The binder studied here covers a largely loop-built surface of HypA, a nickel metallochaperone for hydrogenase maturation from Chlorobium phaeovibrioides. At the outset, this 72-residue minibinder lies along the target's C-terminal tail and across a nearby loop that leads into a helix. All structures and binding effects below are computed, and only experiments could confirm them.

Target sequence: MLIFDVTCSSCLFSPGTFAREGSMYVVDDDGTRVRCMHPLEHKAIEAVLGKDAGVDIVKRRTGRQHQWLCFRCSGVSELDSQVDRVGCALCGSSVGRFFYDLDGRPCPSCGEGPMKVVETGLVS

Starting binder sequence: MKVRVDVIRPSQNARLGGITLRDAAGGEATFALPLPSPGMTRRQAKRYLRRLYREEAPSFLAAFREVLRSRQ

Predicted structure:
């Protein structure tokens, strides 16, 4: 999975890096999301669910999340659009975008941009 | 196959571990990985990354081959 950097082409706003595929997570017995480090996702799943977990349990307890930028507070949320409300985990605003959707759009900090999504040359 | 490790900074606000694989044909990829502690020195990070690669080499090699295949 390639890693991209997001920056404003006009100002210093730089919300961070991301993978377009997002990142996998596994939910433990307490309901807490545990991020799975690429390329070691299966190791993380086994550590949380055990070596013998069935396919159905693994499917129910895993998901994929993406970074979402809040335009109100500049906070970054990790959201699974299949199950999460799409909005800021910090301030509650629904005004924002996923990092993979920022390229070519106005910068939320300065109003100009455009935002640029550029390959870092790294993999994750 | 050659493997090297170091601390990398893909942006001014990110400090990560890097594991770089290079094959005999000159194909190269660097895997960006979170470090277990923000206070980890470069020496500690390199030791951690070498250990991580030794323990999980098949996973890194499989991912490396997939990355090279996808760049064709």
């Amino acid at each position: 999975m390639l890693i991209f950097d997001v920056t404003c082409s006009s100002c210093l706003f730089s919300p961070g890096t991301f993978a377009r595929e997002g990142s996998m997570y596994v939910v433990d017995d307490d309901g807490t999301r545990v991020r799975c480090m690429h390329p070691l996702e299966h190791k993380a799943i086994e550590a949380v669910l055990g070596k013998d977990a069935g396919v159905d349990i693994v499917k129910r307890r895993t998901g994929r999340q993406h970074q979402w930028l809040c335009f109100r507070c500049s906070g970054v949320s990790e959201l699974d659009s299949q199950v999460d409300r799409v909005g800021c985990a910090l301030c509650g605003s629904s005004v924002g975008r996923f990092f993979y959707d920022l390229d070519g759009r106005p910068c939320p900090s300065c109003g100009e941009g455009p935002m640029k999504v550029v390959e870092t040359g790294l993999v994750s | 196959m050659k493997v090297r490790v170091d601390v990398i900074r893909p942006s001014q606000n990110a400090r990560l571990g890097g594991i770089t694989l290079r094959d005999a044909a000159g194909g190269e990829a660097t895997f960006a990985l979170p470090l277990p502690s923000p206070g980890m020195t470069r020496r500690q990070a390199k030791r951690y990354l070498r250990r991580l690669y030794r323990e999980e080499a098949p996973s890194f090699l499989a991912a490396f081959r997939e990355v090279l295949r996808s760049r064709q």

Each round mutates the parent, meaning the best design so far, and is judged against it. Mutations are always in the binder.

Problem: Binder Thr30, in the third strand, rests against target Leu122 and forms a backbone-to-backbone hydrogen bond with target Val123. Is predicted binding impaired by Thr30Ile?

Solution: Not at all; it is predicted to be enhanced, and this variant becomes the parent. Ile30 keeps the same contacts, but the binder shifts: its Leu52 meets target Lys43, its Glu56 hydrogen-bonds to target His42, and its Leu33 leaves target Met37. Isoleucine retains threonine's strand-friendly branching without the hydroxyl, which probably makes it a better neighbor for a leucine.

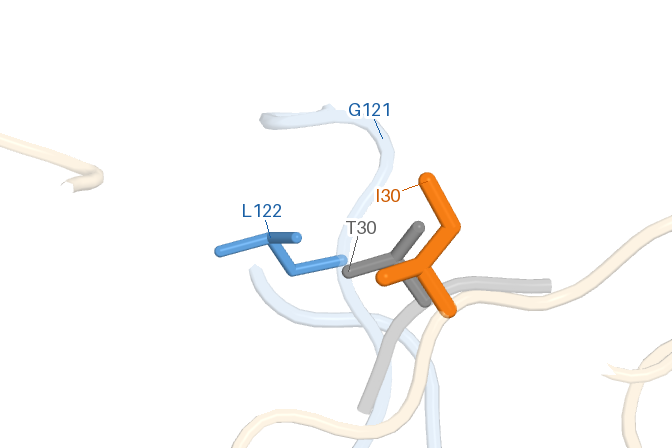
Thr30Ile beside target Gly121 and Leu122, with the old side chain in gray, the new one in orange and target residues in blue. Each close-up shows one of several predicted models, with close polar atoms joined by dashes; the text counts only contacts that most of the models share.

Problem: In the binder's helix, Phe60 contacts target Pro39 and Leu40, and Val67 contacts target Val123. Its strand residues Asp6 and Glu28 have no steady partner on the target. Say we engineer in Asp6Asn + Glu28Arg + Phe60Leu + Val67Tyr. Gain, loss, or no real change in modelled binding?

Solution: A modelled gain, and all four mutations pass into the new parent. Tyr67 keeps target Val123 and also reaches target Leu2, Leu60 keeps only target Pro39, and Asn6 and Arg28 remain unengaged. Binder Phe31 picks up target Ser124, while binder Glu55 forms a salt bridge with target Lys43. The tyrosine's longer reach could help, but this round cannot divide the credit.

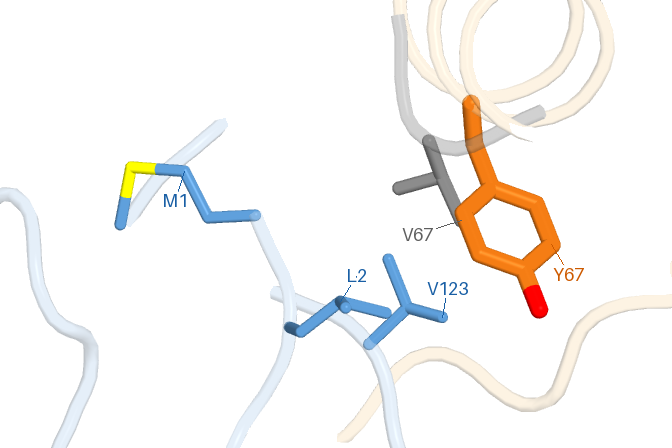
Val67Tyr with target Met1, Leu2 and Val123.

Problem: Pro10, in the binder's first strand, lies against target Leu122. If the Pro10Asp variant were made, would it be expected to lose grip on the target?

Solution: No, its predicted grip tightens greatly, and it takes over as parent. Asp10 itself only grazes target Thr17 and Leu122. The new contacts come from the adjoining binder loop, where Ser11 and Gln12 both hydrogen-bond to target Asp5 and Ser11 also nestles against it. Proline restricts the backbone, so removing it may let this loop settle onto the target.

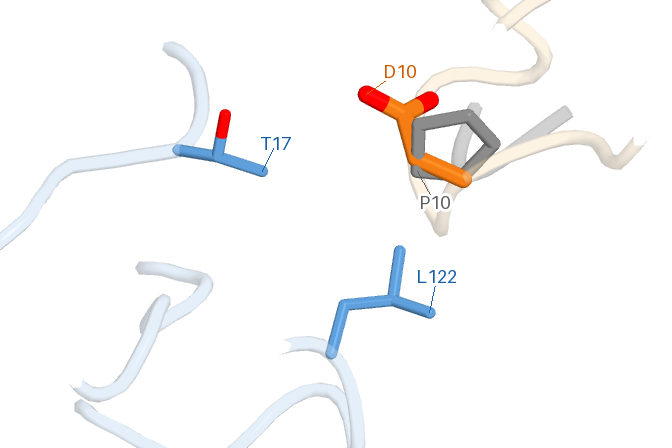
Pro10Asp near target Thr17 and Leu122.

Problem: Glu56, in the binder's helix, touches target Leu40, hydrogen-bonds to His42 and forms a salt bridge with Lys43. Suppose the budget covers only variants predicted to improve binding. Does Glu56Gln qualify?

Solution: It doesn't; computed binding is about flat, so the parent stays. Gln56 gives up the salt bridge but still touches target Leu40 and Lys43 and hydrogen-bonds to His42. Length and hydrogen bonding appear to matter more here than charge.

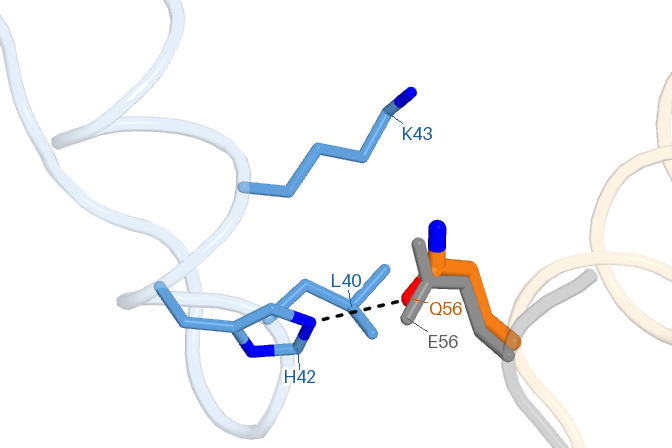
Glu56Gln with target Leu40, His42 and Lys43.

Problem: In the binder's third strand, Phe31 contacts target Pro39, Val123 and Ser124, while Ala32 touches target Leu122 and pairs its backbone with Val123. In the binder's helix, Glu55 forms a salt bridge with target Lys43, and Arg65 has no lasting contact. Following Phe31Gln + Ala32Ile + Glu55Arg + Arg65Gln, how does predicted binding compare with the parent's?

Solution: It is predicted to be far worse, and the set is discarded. No reliable bound arrangement emerges, so there are no new contacts to inspect. Losing an aromatic ring, crowding the paired strand and placing a positive charge near target Lys43 are all plausible causes that this round cannot separate.

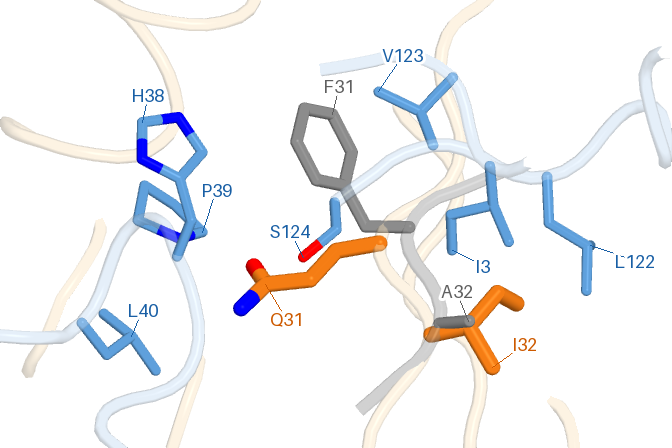
Ala32Ile and Phe31Gln, laid onto the parent's pose, with target residues including Pro39, Leu122, Val123 and Ser124.

Problem: Binder Ala32 sets its methyl group by target Leu122 and its backbone against target Val123. Is modelled binding impaired by Ala32Val alone?

Solution: Yes, the model has it impaired, so alanine stays. Val32 keeps both contacts and adds target Met37, yet binder Ser11 no longer packs against target Asp5, and binder Gln12 loses its hydrogen bond to that residue. The extra bulk may nudge the binder enough to disturb the loop, costing more than the added contact returns.

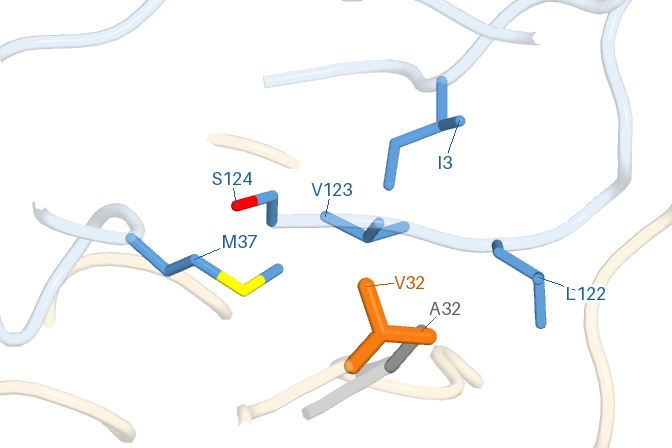
Ala32Val among target Ile3, Met37, Leu122, Val123 and Ser124.

Problem: Binder Phe31 spans two target segments, touching Pro39 in one and Val123 and Ser124 in the other. Say we introduce Phe31His. Is the prediction a gain, a loss, or no real change?

Solution: A large loss in predicted binding, and the parent is unchanged. His31 holds on to target Val123 only, and binder Ser11 stops packing against target Asp5. Histidine is aromatic, but its smaller, more polar ring seems unable to bridge the two segments.

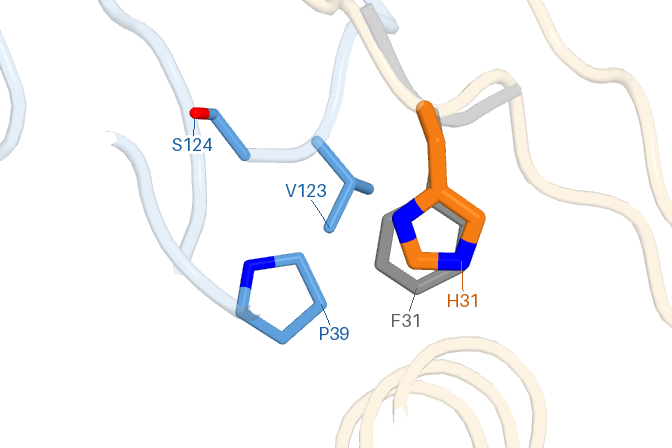
Phe31His with target Pro39, Val123 and Ser124.

Problem: The parent still has Phe31 against target Pro39, Val123 and Ser124. Would a Phe31Arg variant be expected to lose grip on the target?

Solution: Yes, its expected grip loosens sharply, and it is set aside. The model cannot place it on the target with confidence. Arginine has ample length, but a flexible, charged side chain is probably a poor fit between proline and valine.

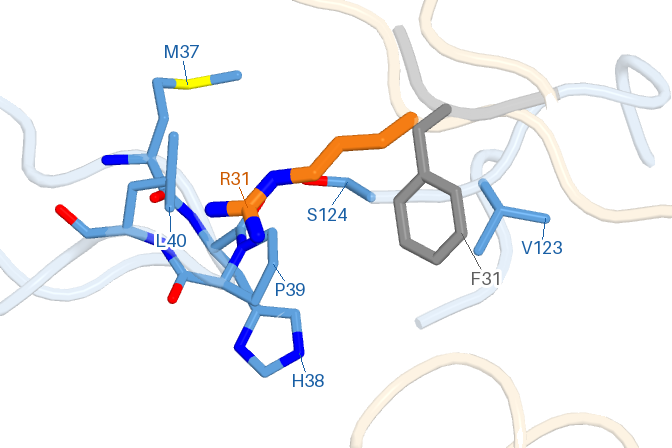
Phe31Arg, laid onto the parent's pose, with target residues including Pro39, Val123 and Ser124.

Problem: Phe31Ser puts a small hydroxyl-bearing side chain where the binder's ring meets target Pro39, Val123 and Ser124. Does it qualify for a budget reserved for predicted improvements?

Solution: It doesn't; computed binding goes down steeply, again without a trustworthy pose, and Phe31 remains. Serine would leave most of the ring's space empty. Together, the substitutions at this position suggest a need for both bulk and nonpolar character.

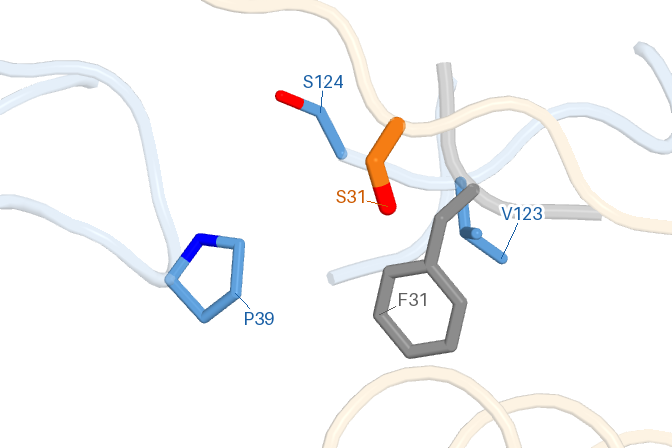
Phe31Ser near target Pro39, Val123 and Ser124.

Problem: Leu52, in the binder's helix, leans on target Leu40 and Lys43. Following Leu52Phe, how does the variant compare with the parent in modelled binding?

Solution: It is modelled to bind worse and is not kept. Phe52 retains target Leu40 but trades Lys43 for Met37. Meanwhile binder Pro34 loses target Met37, and binder Glu56 loses its hydrogen bond to target His42. The rigid ring may be displacing its neighbors, so a larger hydrophobic residue is not automatically a better one.

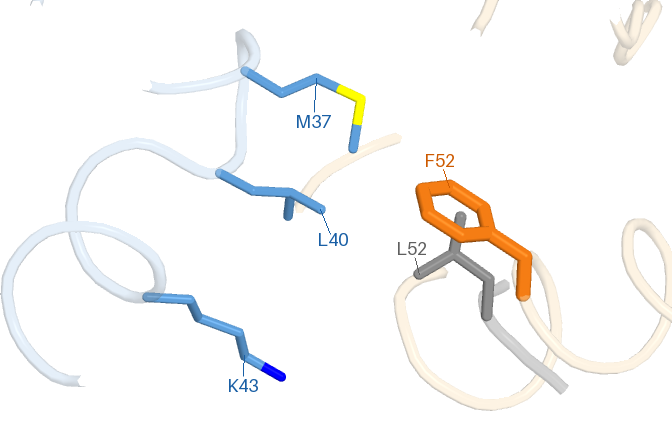
Leu52Phe with target Met37, Leu40 and Lys43.

Problem: Lys2, in the binder's first strand, makes no steady contact with the target. Is predicted binding impaired by Lys2Arg?

Solution: No, it is predicted to be roughly preserved, and the parent stands. Arg2 is equally unengaged, as suits a like-for-like swap away from the interface. Binder Leu52 loses touch with target Lys43, with no evident cause or cost.

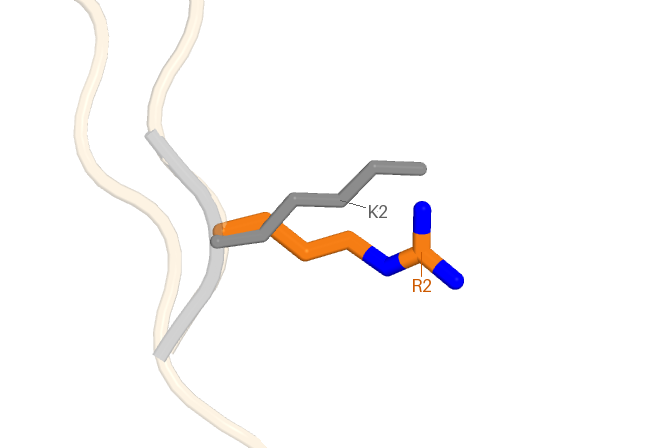
Lys2Arg, with no target residue close enough to be drawn.

Problem: Leu33, in the binder's third strand, only brushes target Leu40. Say we build in Leu33Val. Gain, loss, or no real change in computed binding?

Solution: No real change is computed, so Leu33 is retained. Val33 settles against target Met37 without clear benefit. This position seems to contribute little and to accept either aliphatic side chain.

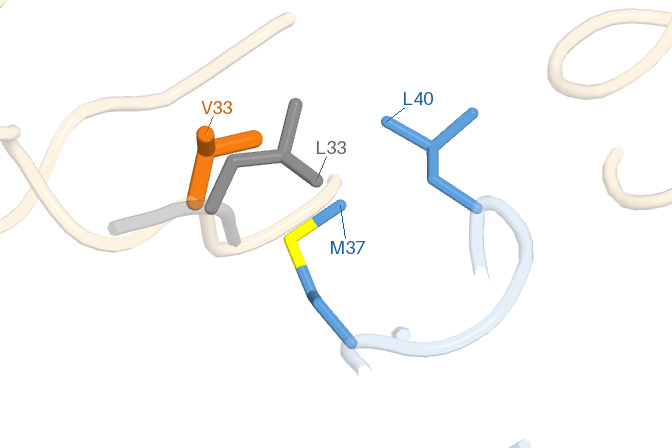
Leu33Val beside target Met37 and Leu40.

Problem: Binder Ala29 skims target Val123, and binder Ala32 touches target Leu122 while pairing with the Val123 backbone. Binder loop residue Pro34 contacts target Met37, and binder Tyr67 contacts target Leu2 and Val123. Would Ala29Leu + Ala32Leu + Pro34Val + Tyr67Phe be expected to lose grip on the target?

Solution: Yes, the predicted grip is much looser, and none of these mutations is carried forward. No dependable pose is found. Crowding at position 32 would agree with the Ala32Val result, but any of the other mutations could contribute, and the value of the tyrosine hydroxyl remains unknown.

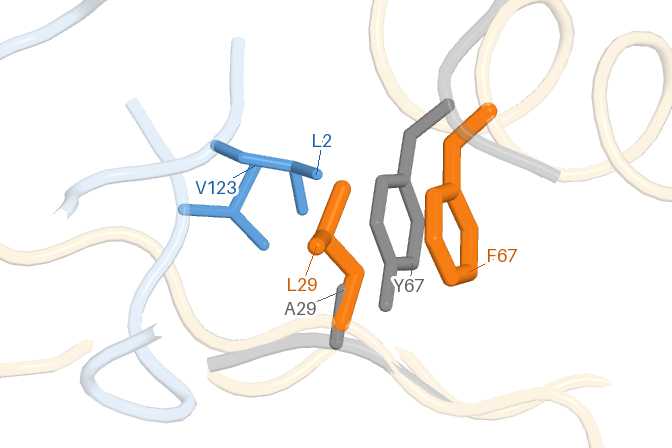
Tyr67Phe and Ala29Leu, laid onto the parent's pose, with target Leu2 and Val123.

Problem: Tyr67 extends from the binder's helix to target Leu2 and Val123, and Tyr67Val restores the starting residue. If only predicted improvements are funded, does it qualify?

Solution: It doesn't; predicted binding falls a long way, so tyrosine stays. Val67 keeps target Val123 but loses Leu2, and binder Ser11 and Gln12 both let go of target Asp5. A new backbone hydrogen bond from binder Ala32 to target Ser124, and packing of binder Leu33 on target Leu40, do not compensate. This isolates Tyr67 as important in the current parent, perhaps because its reach to Leu2 steadies the binder against the target strand carrying Asp5.

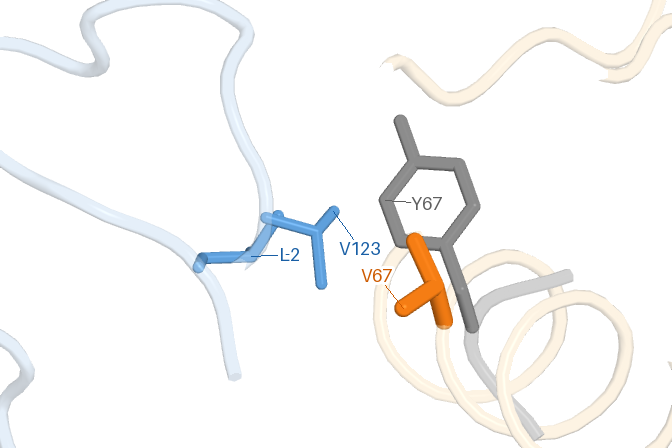
Tyr67Val with target Leu2 and Val123.

Problem: Binder loop residue Gln12 hydrogen-bonds to target Asp5 and Ser14 and lies against Gly16. Following Gln12Asn, how does computed binding compare with the parent's?

Solution: It is computed to be much worse, and glutamine is kept. Asn12 loses the hydrogen bonds and scarcely reaches target Ser14 and Gly16, while binder Ser11 stops packing on target Asp5. The amide is the same but the side chain is one methylene shorter, so reach is the likely problem.

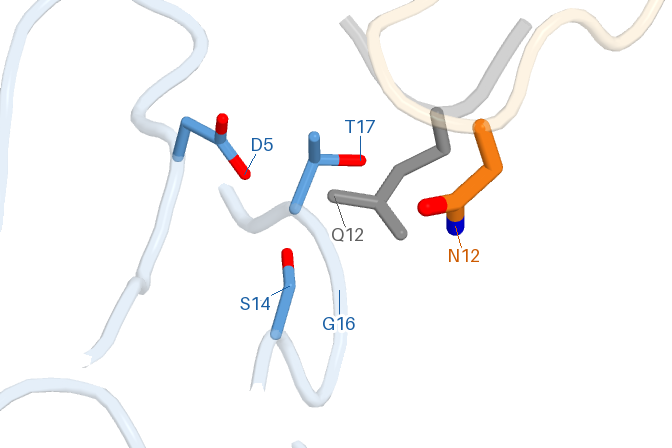
Gln12Asn with target Asp5, Ser14, Gly16 and Thr17.

Problem: Binder Ile30 sits against target Leu122, with its backbone hydrogen-bonded to target Val123. Is predicted binding impaired by Ile30Tyr?

Solution: Yes, it is predicted to be severely impaired, and the parent holds. Tyr30 loses both interactions, making only glancing contact with target Val123 and Ser124. Binder Ile8 comes off target Leu122, and binder Ser11 off target Asp5, although binder Ala29 and Leu33 gain packing on target Val123 and Leu40, respectively. Threonine and isoleucine both supported strand pairing, so the large ring probably pries the strands apart.

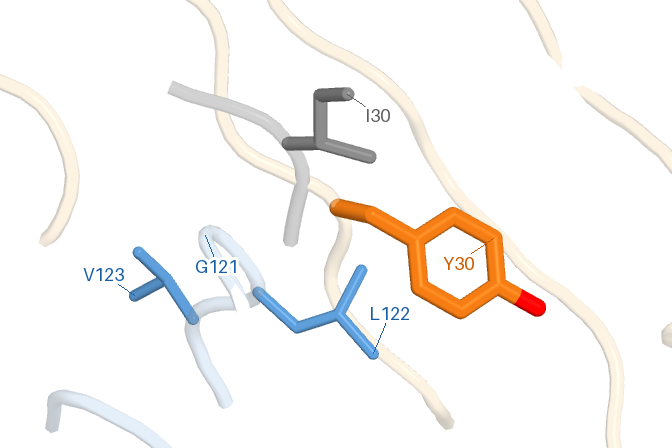
Ile30Tyr near target Gly121, Leu122 and Val123.

The best design overall comes from the third round and carries Asp6Asn + Pro10Asp + Glu28Arg + Thr30Ile + Phe60Leu + Val67Tyr. It is predicted to bind far better than the starting design, with a confidently modelled interface.

Final binder sequence: MKVRVNVIRDSQNARLGGITLRDAAGGRAIFALPLPSPGMTRRQAKRYLRRLYREEAPSLLAAFREYLRSRQ

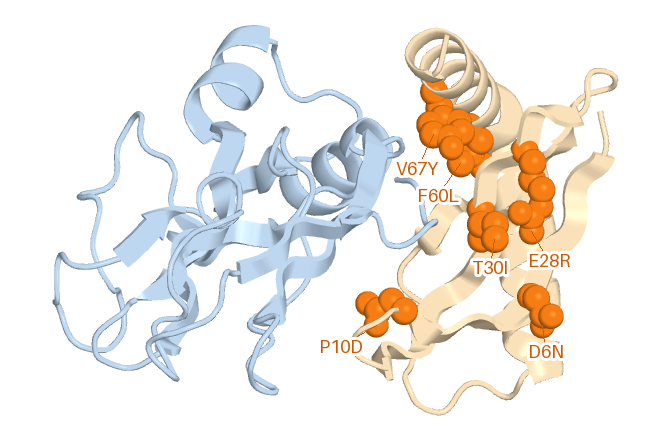
The whole final complex, with the target in pale blue, the binder in pale orange and side chains that differ from the start as orange spheres.

For this target, the predictions favor a binder strand paired with the backbone of target Val123, with a compact, branched hydrophobic residue at binder position 30 and a small alanine at 32, both joining binder Ile8 against target Leu122. They favor large aromatic side chains that bridge target segments: binder Phe31 from Pro39 to the tail, and binder Tyr67 from the tail to Leu2. Target Asp5 is best met by the binder's Ser11 and full-length Gln12, with aspartate preferred over proline at position 10.

Near target Leu40, His42 and Lys43, the predictions prefer leucine to phenylalanine at binder position 52 and accept glutamate or glutamine at 56. Conservative swaps at binder positions 2 and 33 matter little. The changes to avoid are extra bulk at 30, 32 or 52, polar or charged replacements at 31, and shorter side chains at 12 or 67.